# Substitutions in a minibinder against a PemK/MazF toxin

A threonine on a strand of the target lay amid phenylalanine and isoleucine side chains of the starting design, a helical minibinder of 91 residues. The target was a PemK/MazF family toxin from a type II toxin-antitoxin system of Alphaproteobacteria. All structures and binding verdicts here were predictions drawn from modelled interfaces, not measurements.

Target sequence: MVVICNYNSGFREPEMVKERLAVVVSPRLPHRDRLCTVVPLSTTPARAGIRYQCKIMLPTPAPAPYEGTLKWAKADMLATVCYDRLTLPYTGRDPVGGKRKYLKIIVPESGMQDIRLAMLHALGMESLTSKPAEPI

Starting binder: GAAERLKRFLKRLARRDPAAALNVLMFLMAIVTGRGIPNSQEEINRVMADYGDEPIPEASPEELREAMRQALRELAEENPRFRRELRRMVS

Structure prediction before any mutation:
Amino acid sequence: MVVICNYNSGFREPEMVKERLAVVVSPRLPHRDRLCTVVPLSTTPARAGIRYQCKIMLPTPAPAPYEGTLKWAKADMLATVCYDRLTLPYTGRDPVGGKRKYLKIIVPESGMQDIRLAMLHALGMESLTSKPAEPI
Amino acid sequence: GAAERLKRFLKRLARRDPAAALNVLMFLMAIVTGRGIPNSQEEINRVMADYGDEPIPEASPEELREAMRQALRELAEENPRFRRELRRMVS
Repeated sequence: MVVICNYNSGFREPEMVKERLAVVVSPRLPHRDRLCTVVPLSTTPARAGIRYQCKIMLPTPAPAPYEGTLKWAKADMLATVCYDRLTLPYTGRDPVGGKRKYLKIIVPESGMQDIRLAMLHALGMESLTSKPAEPI
Repeated sequence: GAAERLKRFLKRLARRDPAAALNVLMFLMAIVTGRGIPNSQEEINRVMADYGDEPIPEASPEELREAMRQALRELAEENPRFRRELRRMVS
């Protein structure tokens, strides 16, 4: 699921900073610790040969200021954050003071698989994806 | 030691629920490797307690990361159901 993550406190360049789109990549855990892991999205393409970042296509365009469907997931900048940093993407309010319209933007399974592979590379676990143990 | 306790926990979880074990392993690895969590070992112990396991002895982040890499490797070699979940995650 795509969220807006607030990196404004506690993060410093070259880490991800500002408010950015991100993908929630952590599962629900039974203890409900209010923590999740996110991978930020960017419009900056991955350099050639980089395996810890991947191109993804959102099923619908993100709302302003994150317009577009084409994004790069930067798994090398993954972070585990509290839910207080997260909000759903939203459109503006109607002029009568109405409510924001929050959007559920779900990355397709193929995109999630690409992000998970990029995460394994970012975490130094890629030897298990390209050099499998002998079959049992 | 801490590494052996952590591996034992992950293997026990994988015996009952391989998908959950993979998810927990990835989450804990992200905690130890990523930013934003000042006491990664405390968070590991909290997750282990939620599954009924006792806290591990103090260890360096490097030792914890290596233990989790070893657990992933050993589970992929020893547990066919876990191997299937790993393949699904990246295929």

That threonine was T80. The binder's second helix lay against it and against target P27, L29, L120, L123 and M125. The third helix met target P30, H31 and L35, the fourth met M125 and L128, and the fifth met R116, L117 and L120. Each mutant was made from, and compared with, the best binder so far, called the working design.

Mutant 1. I31L was predicted to boost binding and became the working design. In the second helix, leucine rested on target T80 just as isoleucine had. Elsewhere, binder R35 gained a hydrogen bond to the backbone of target G10, and the backbone of binder M89 gained one to target R116, while binder V90 left target L120. Moving the side chain's branch point may have let the helix settle more comfortably.

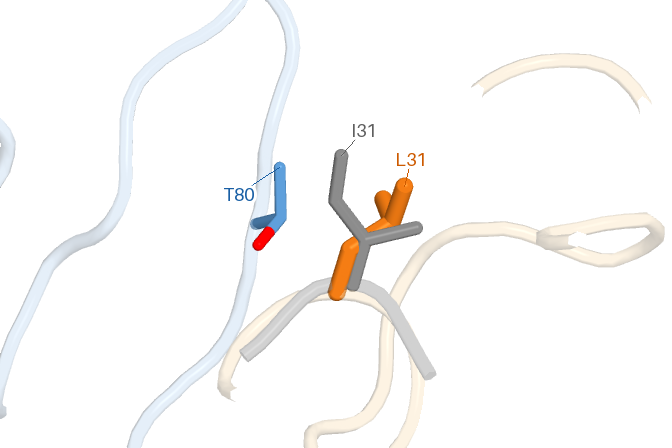
I31L beside target T80, with the old side chain in gray, the new one in orange and the target in blue. These views use one predicted model apiece and draw its polar contacts as dashes; only those that persist from model to model count as bonds in the text.

Mutant 2. G36M + I37H underperformed in silico. In the loop after the second helix, binder G36 had grazed target T80 and binder I37 had leaned on target L35. The mutant could not be placed reliably, so its contacts were unknown. Losing either the flexible glycine or the nonpolar isoleucine could have unsettled the loop.

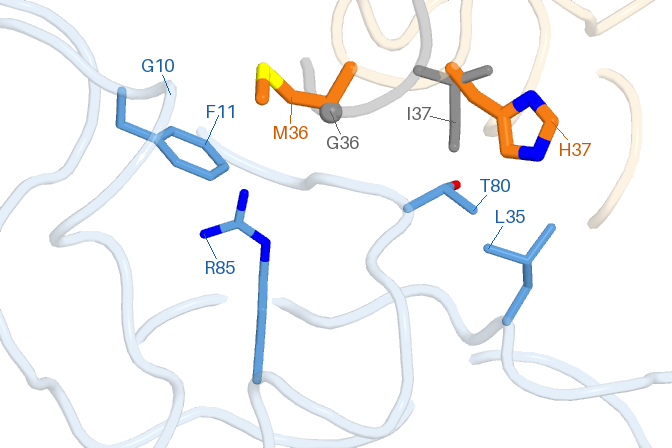
G36M + I37H with target G10, F11, L35, T80 and R85.

Mutant 3. N23Y was predicted to diminish binding sharply. Binder N23, in the second helix, had sat against target P27, and with tyrosine no trustworthy bound arrangement emerged. An aromatic ring may have been a poor match for a spot that accommodated a compact amide.

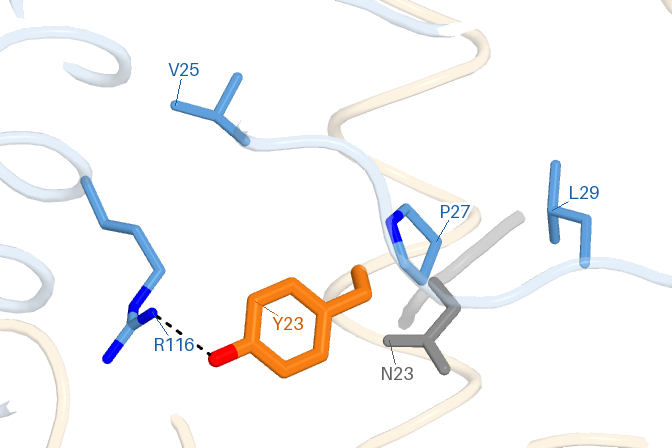
N23Y with target V25, P27, L29 and R116.

Mutant 4. R46T + M89E underperformed the working design in silico. In the third helix, threonine kept contact with target R32 while removing a positive charge beside it. In the fifth, glutamate formed a salt bridge with target R116, but lost methionine's packing against target L120 and approached the like-charged target E109. The backbone hydrogen bond to target Q113 also passed from binder S91 to R88. Lost packing and new repulsion may have outweighed the salt bridge, although neither substitution was tested alone.

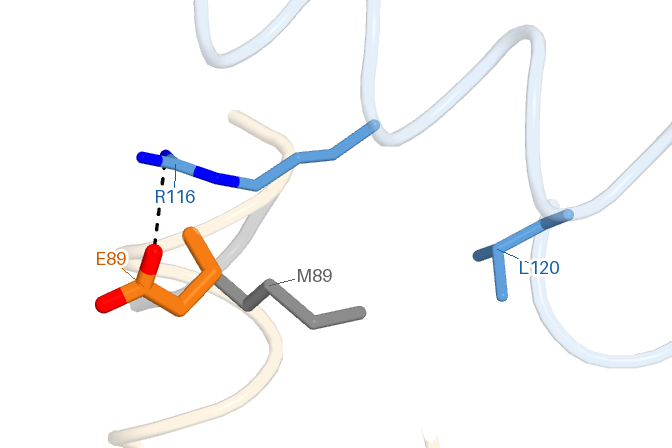
M89E beside target R116 and L120.

Mutant 5. For M26I + L31F, predicted binding was greatly diminished. Both positions lay in the second helix, where binder M26 had touched target L120 and binder L31 had touched target T80. No dependable complex was obtained. Phenylalanine may have been too bulky beside the target strand, but this pair alone could not assign the blame.

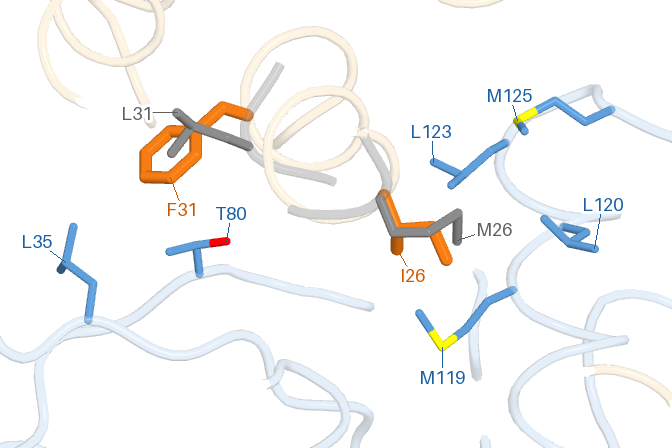
M26I + L31F with target L35, T80, M119, L120, L123 and M125.

Mutant 6. N23T + R73Q underperformed by a wide margin in silico. Binder N23 had contacted target P27, and binder R73, in the fourth helix, had lain against target L128. The mutant's placement was uncertain. Taken with N23Y, this hinted that position 23 needed asparagine's particular shape or polarity, though R73Q could have contributed.

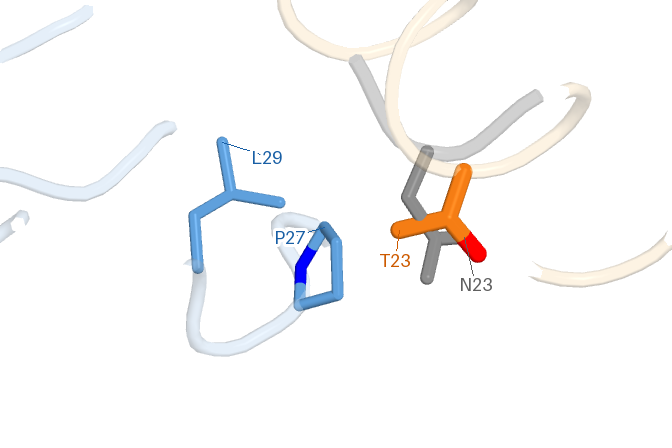
N23T beside target P27 and L29.

Mutant 7. M89W left predicted binding essentially unchanged and was not kept. Like methionine, tryptophan packed against target R116 and L120 and retained the backbone hydrogen bond to R116. Binder M26 also picked up target M125. Position 89 apparently tolerated a larger nonpolar side chain without profiting from it.

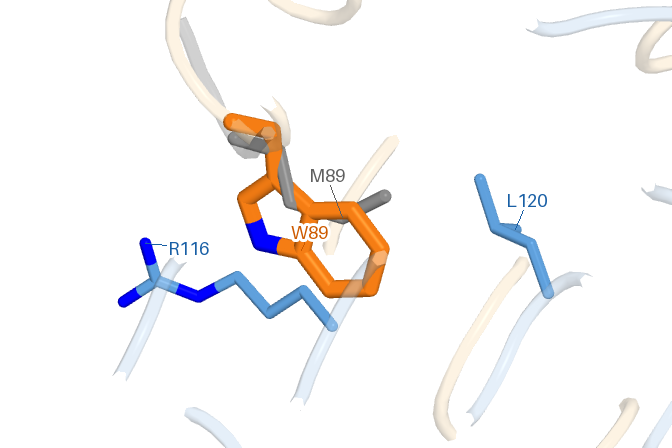
M89W beside target R116 and L120.

Mutant 8. R73A + R87Y roughly matched the working design in silico and was set aside. Alanine gave up most of arginine's contact with target L128. In the fifth helix, tyrosine reached target P132, whereas binder R87 had lacked a stable partner. Binder R84 gained target P135, and binder V90 lost target R116. The gains and losses may simply have cancelled.

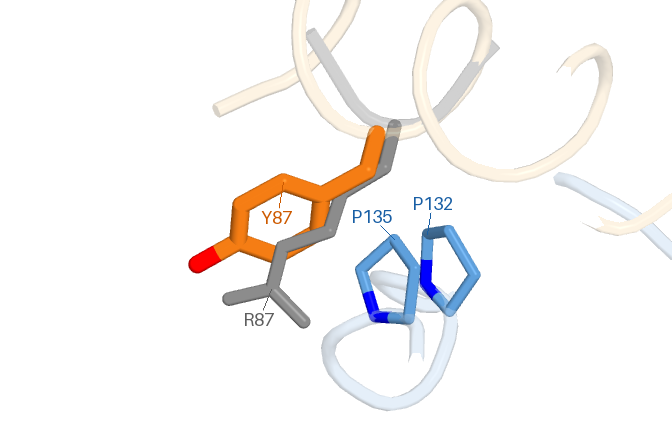
R87Y with target P132 and P135.

Mutant 9. F27M was predicted to diminish binding severely. Binder F27, in the second helix, had pressed against target L29, and the methionine version found no convincing position on the target. Since both side chains are hydrophobic, the ring's size and rigid, flat shape probably mattered.

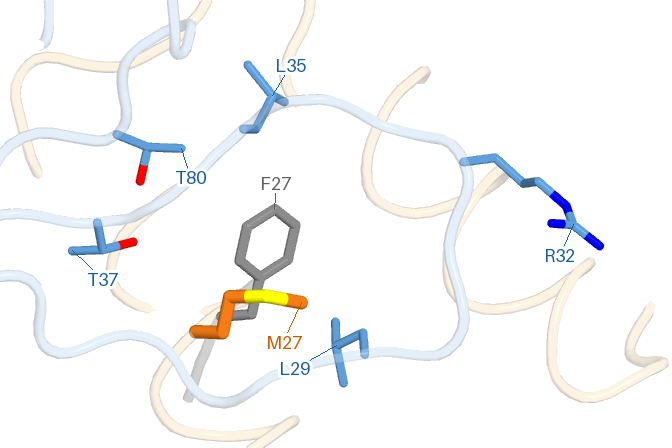
F27M among target L29, R32, L35, T37 and T80.

Mutant 10. M29A + E77W outperformed the working design in silico, and both substitutions were carried forward. In the second helix, alanine only brushed target L123 and M125, against which methionine had packed. In the fourth, tryptophan lay on target P132 and P135, where glutamate had made no lasting contact. Binder R35 lost its hydrogen bond to target G10. Aromatic rings stack well on prolines, a plausible source of the gain, but trimming position 29 may also have helped.

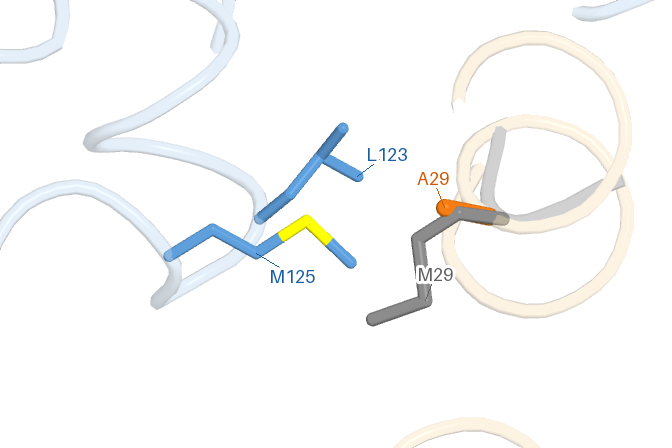
M29A beside target L123 and M125.

Mutant 11. L31K + I37M underperformed heavily in silico. Binder L31 and I37 had covered target T80 and L35, respectively, and the new side chains could not be located with confidence. Burying lysine's charge was a likely cost, with methionine's share unresolved.

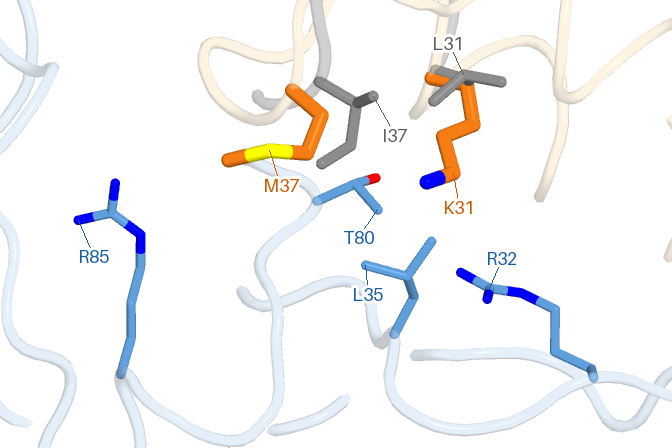
L31K + I37M with target R32, L35, T80 and R85.

Mutant 12. I37P + V90M was predicted to diminish binding. Proline kept the loop's contact with target L35 and added T80, while methionine, in the fifth helix, kept target R116 and L117 and added L120. Binder R35 also gained contacts with target G10 and A79. However, binder F27 lost target L35, and binder M89 lost target L120. The contacts did not clearly explain the decline, though the new packing may have displaced better packing.

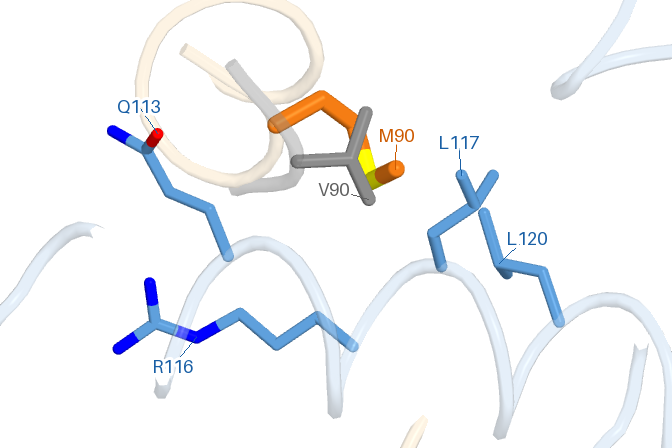
V90M with target Q113, R116, L117 and L120.

Mutant 13. T33N brought a predicted boost in binding and joined the working design. In the second helix, threonine had leaned on target L123, whereas asparagine hydrogen-bonded to the backbone of target D76 and L78. The binder shifted, bringing its M26, F27 and A30 against target M119, T80 and L78, respectively, while its R69 let go of target L123 and M125. The longer amide side chain probably reached backbone groups that threonine could not.

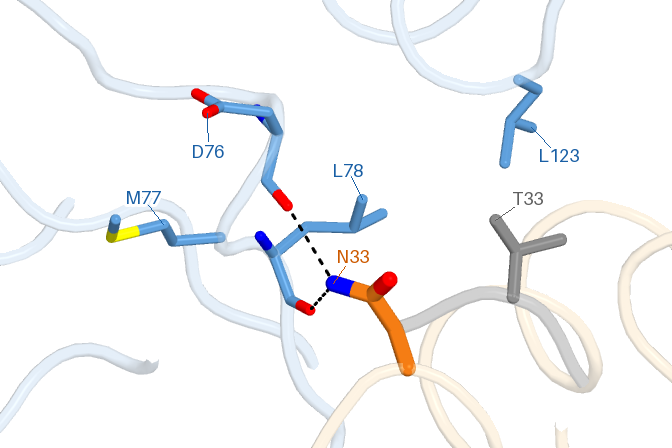
T33N with target D76, M77, L78 and L123.

Mutant 14. L31K, this time alone, underperformed drastically in silico. Leucine had rested on target T80, and lysine again left no credible bound model. This substitution was therefore damaging by itself, presumably because it put a charge where close packing would strip away its water.

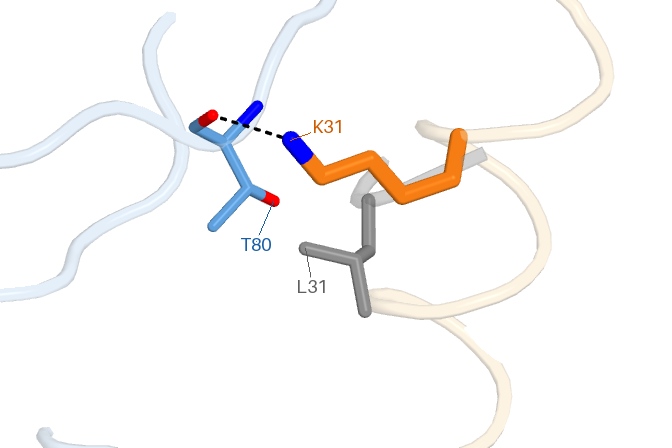
L31K beside target T80.

Mutant 15. M26I + A30G outperformed the working design in silico and replaced it. Methionine had touched target M119, L120 and L123, while isoleucine kept only M119. Glycine, also in the second helix, shed alanine's packing against target T37, L78 and A79 but preserved the backbone-to-backbone hydrogen bond with T80. Binder R35 gained a salt bridge to target E15 and a backbone hydrogen bond to target R85. Binder E43 met target R32, and binder A29 left target L123. Removing the methyl group may have let the helix seat better, although neither substitution was isolated. The presence of M26I here made L31F the likelier culprit in mutant 5.

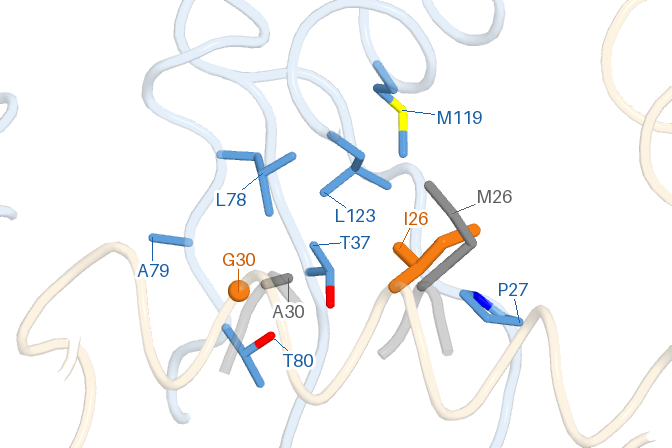
M26I + A30G with target P27, T37, L78, A79, T80, M119 and L123.

Mutant 16. E74A made no appreciable difference to predicted binding and was not adopted. Binder E74, in the fourth helix, had touched target P132, and alanine had no persistent partner. That contact seemed dispensable, perhaps because binder W77 also covered the proline.

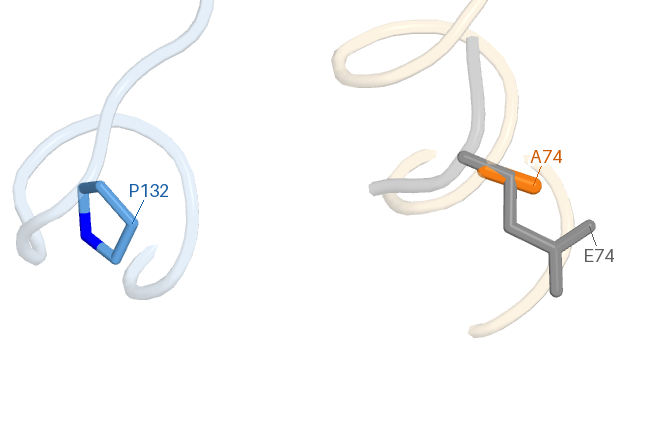
E74A beside target P132.

The best design overall was mutant 15, which carried M26I + M29A + A30G + I31L + T33N + E77W. It far outperformed the starting binder in silico, and its interface was modelled with confidence.

Final binder: GAAERLKRFLKRLARRDPAAALNVLIFLAGLVNGRGIPNSQEEINRVMADYGDEPIPEASPEELREAMRQALRELAWENPRFRRELRRMVS

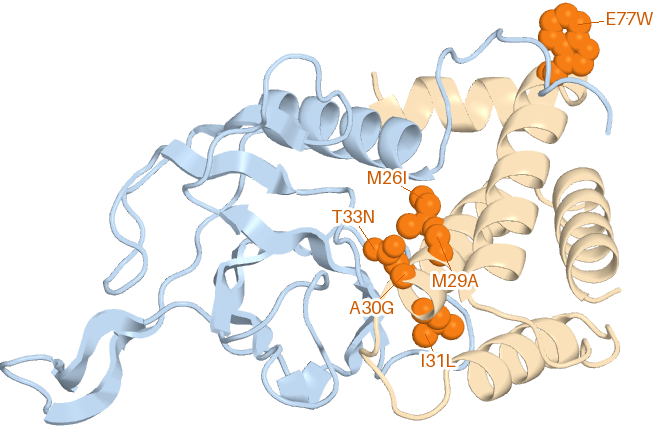
The final complex, with the target in pale blue, the binder in pale orange and the side chains that differ from the start as orange spheres.

The predictions favored a binder whose second helix fitted closely along the target from D76 to T80. That meant an aromatic F27 against target L29, L35 and T80, an aliphatic L31 on target T80, and an amide at N33 to bond with the target backbone. Binder N23 was best left against target P27. Binder G30, whose backbone bonded to target T80, was favored together with I26 on target M119.

Around this core, the favored design combined a small A29 with an aromatic W77 near target P132. It placed the nonpolar L72 on target L123 and M125, and the nonpolar L86, M89 and V90 on target L120. It also paired opposite charges, with binder R35 facing target E15 and binder E43 and D50 facing target R32.

The predictions argued most directly against lysine at binder position 31, methionine at 27 and tyrosine at 23. Evidence from paired substitutions also discouraged phenylalanine at 31, threonine at 23, changes to the loop at 36 and 37, and trading the nonpolar packing at 89 for a salt bridge.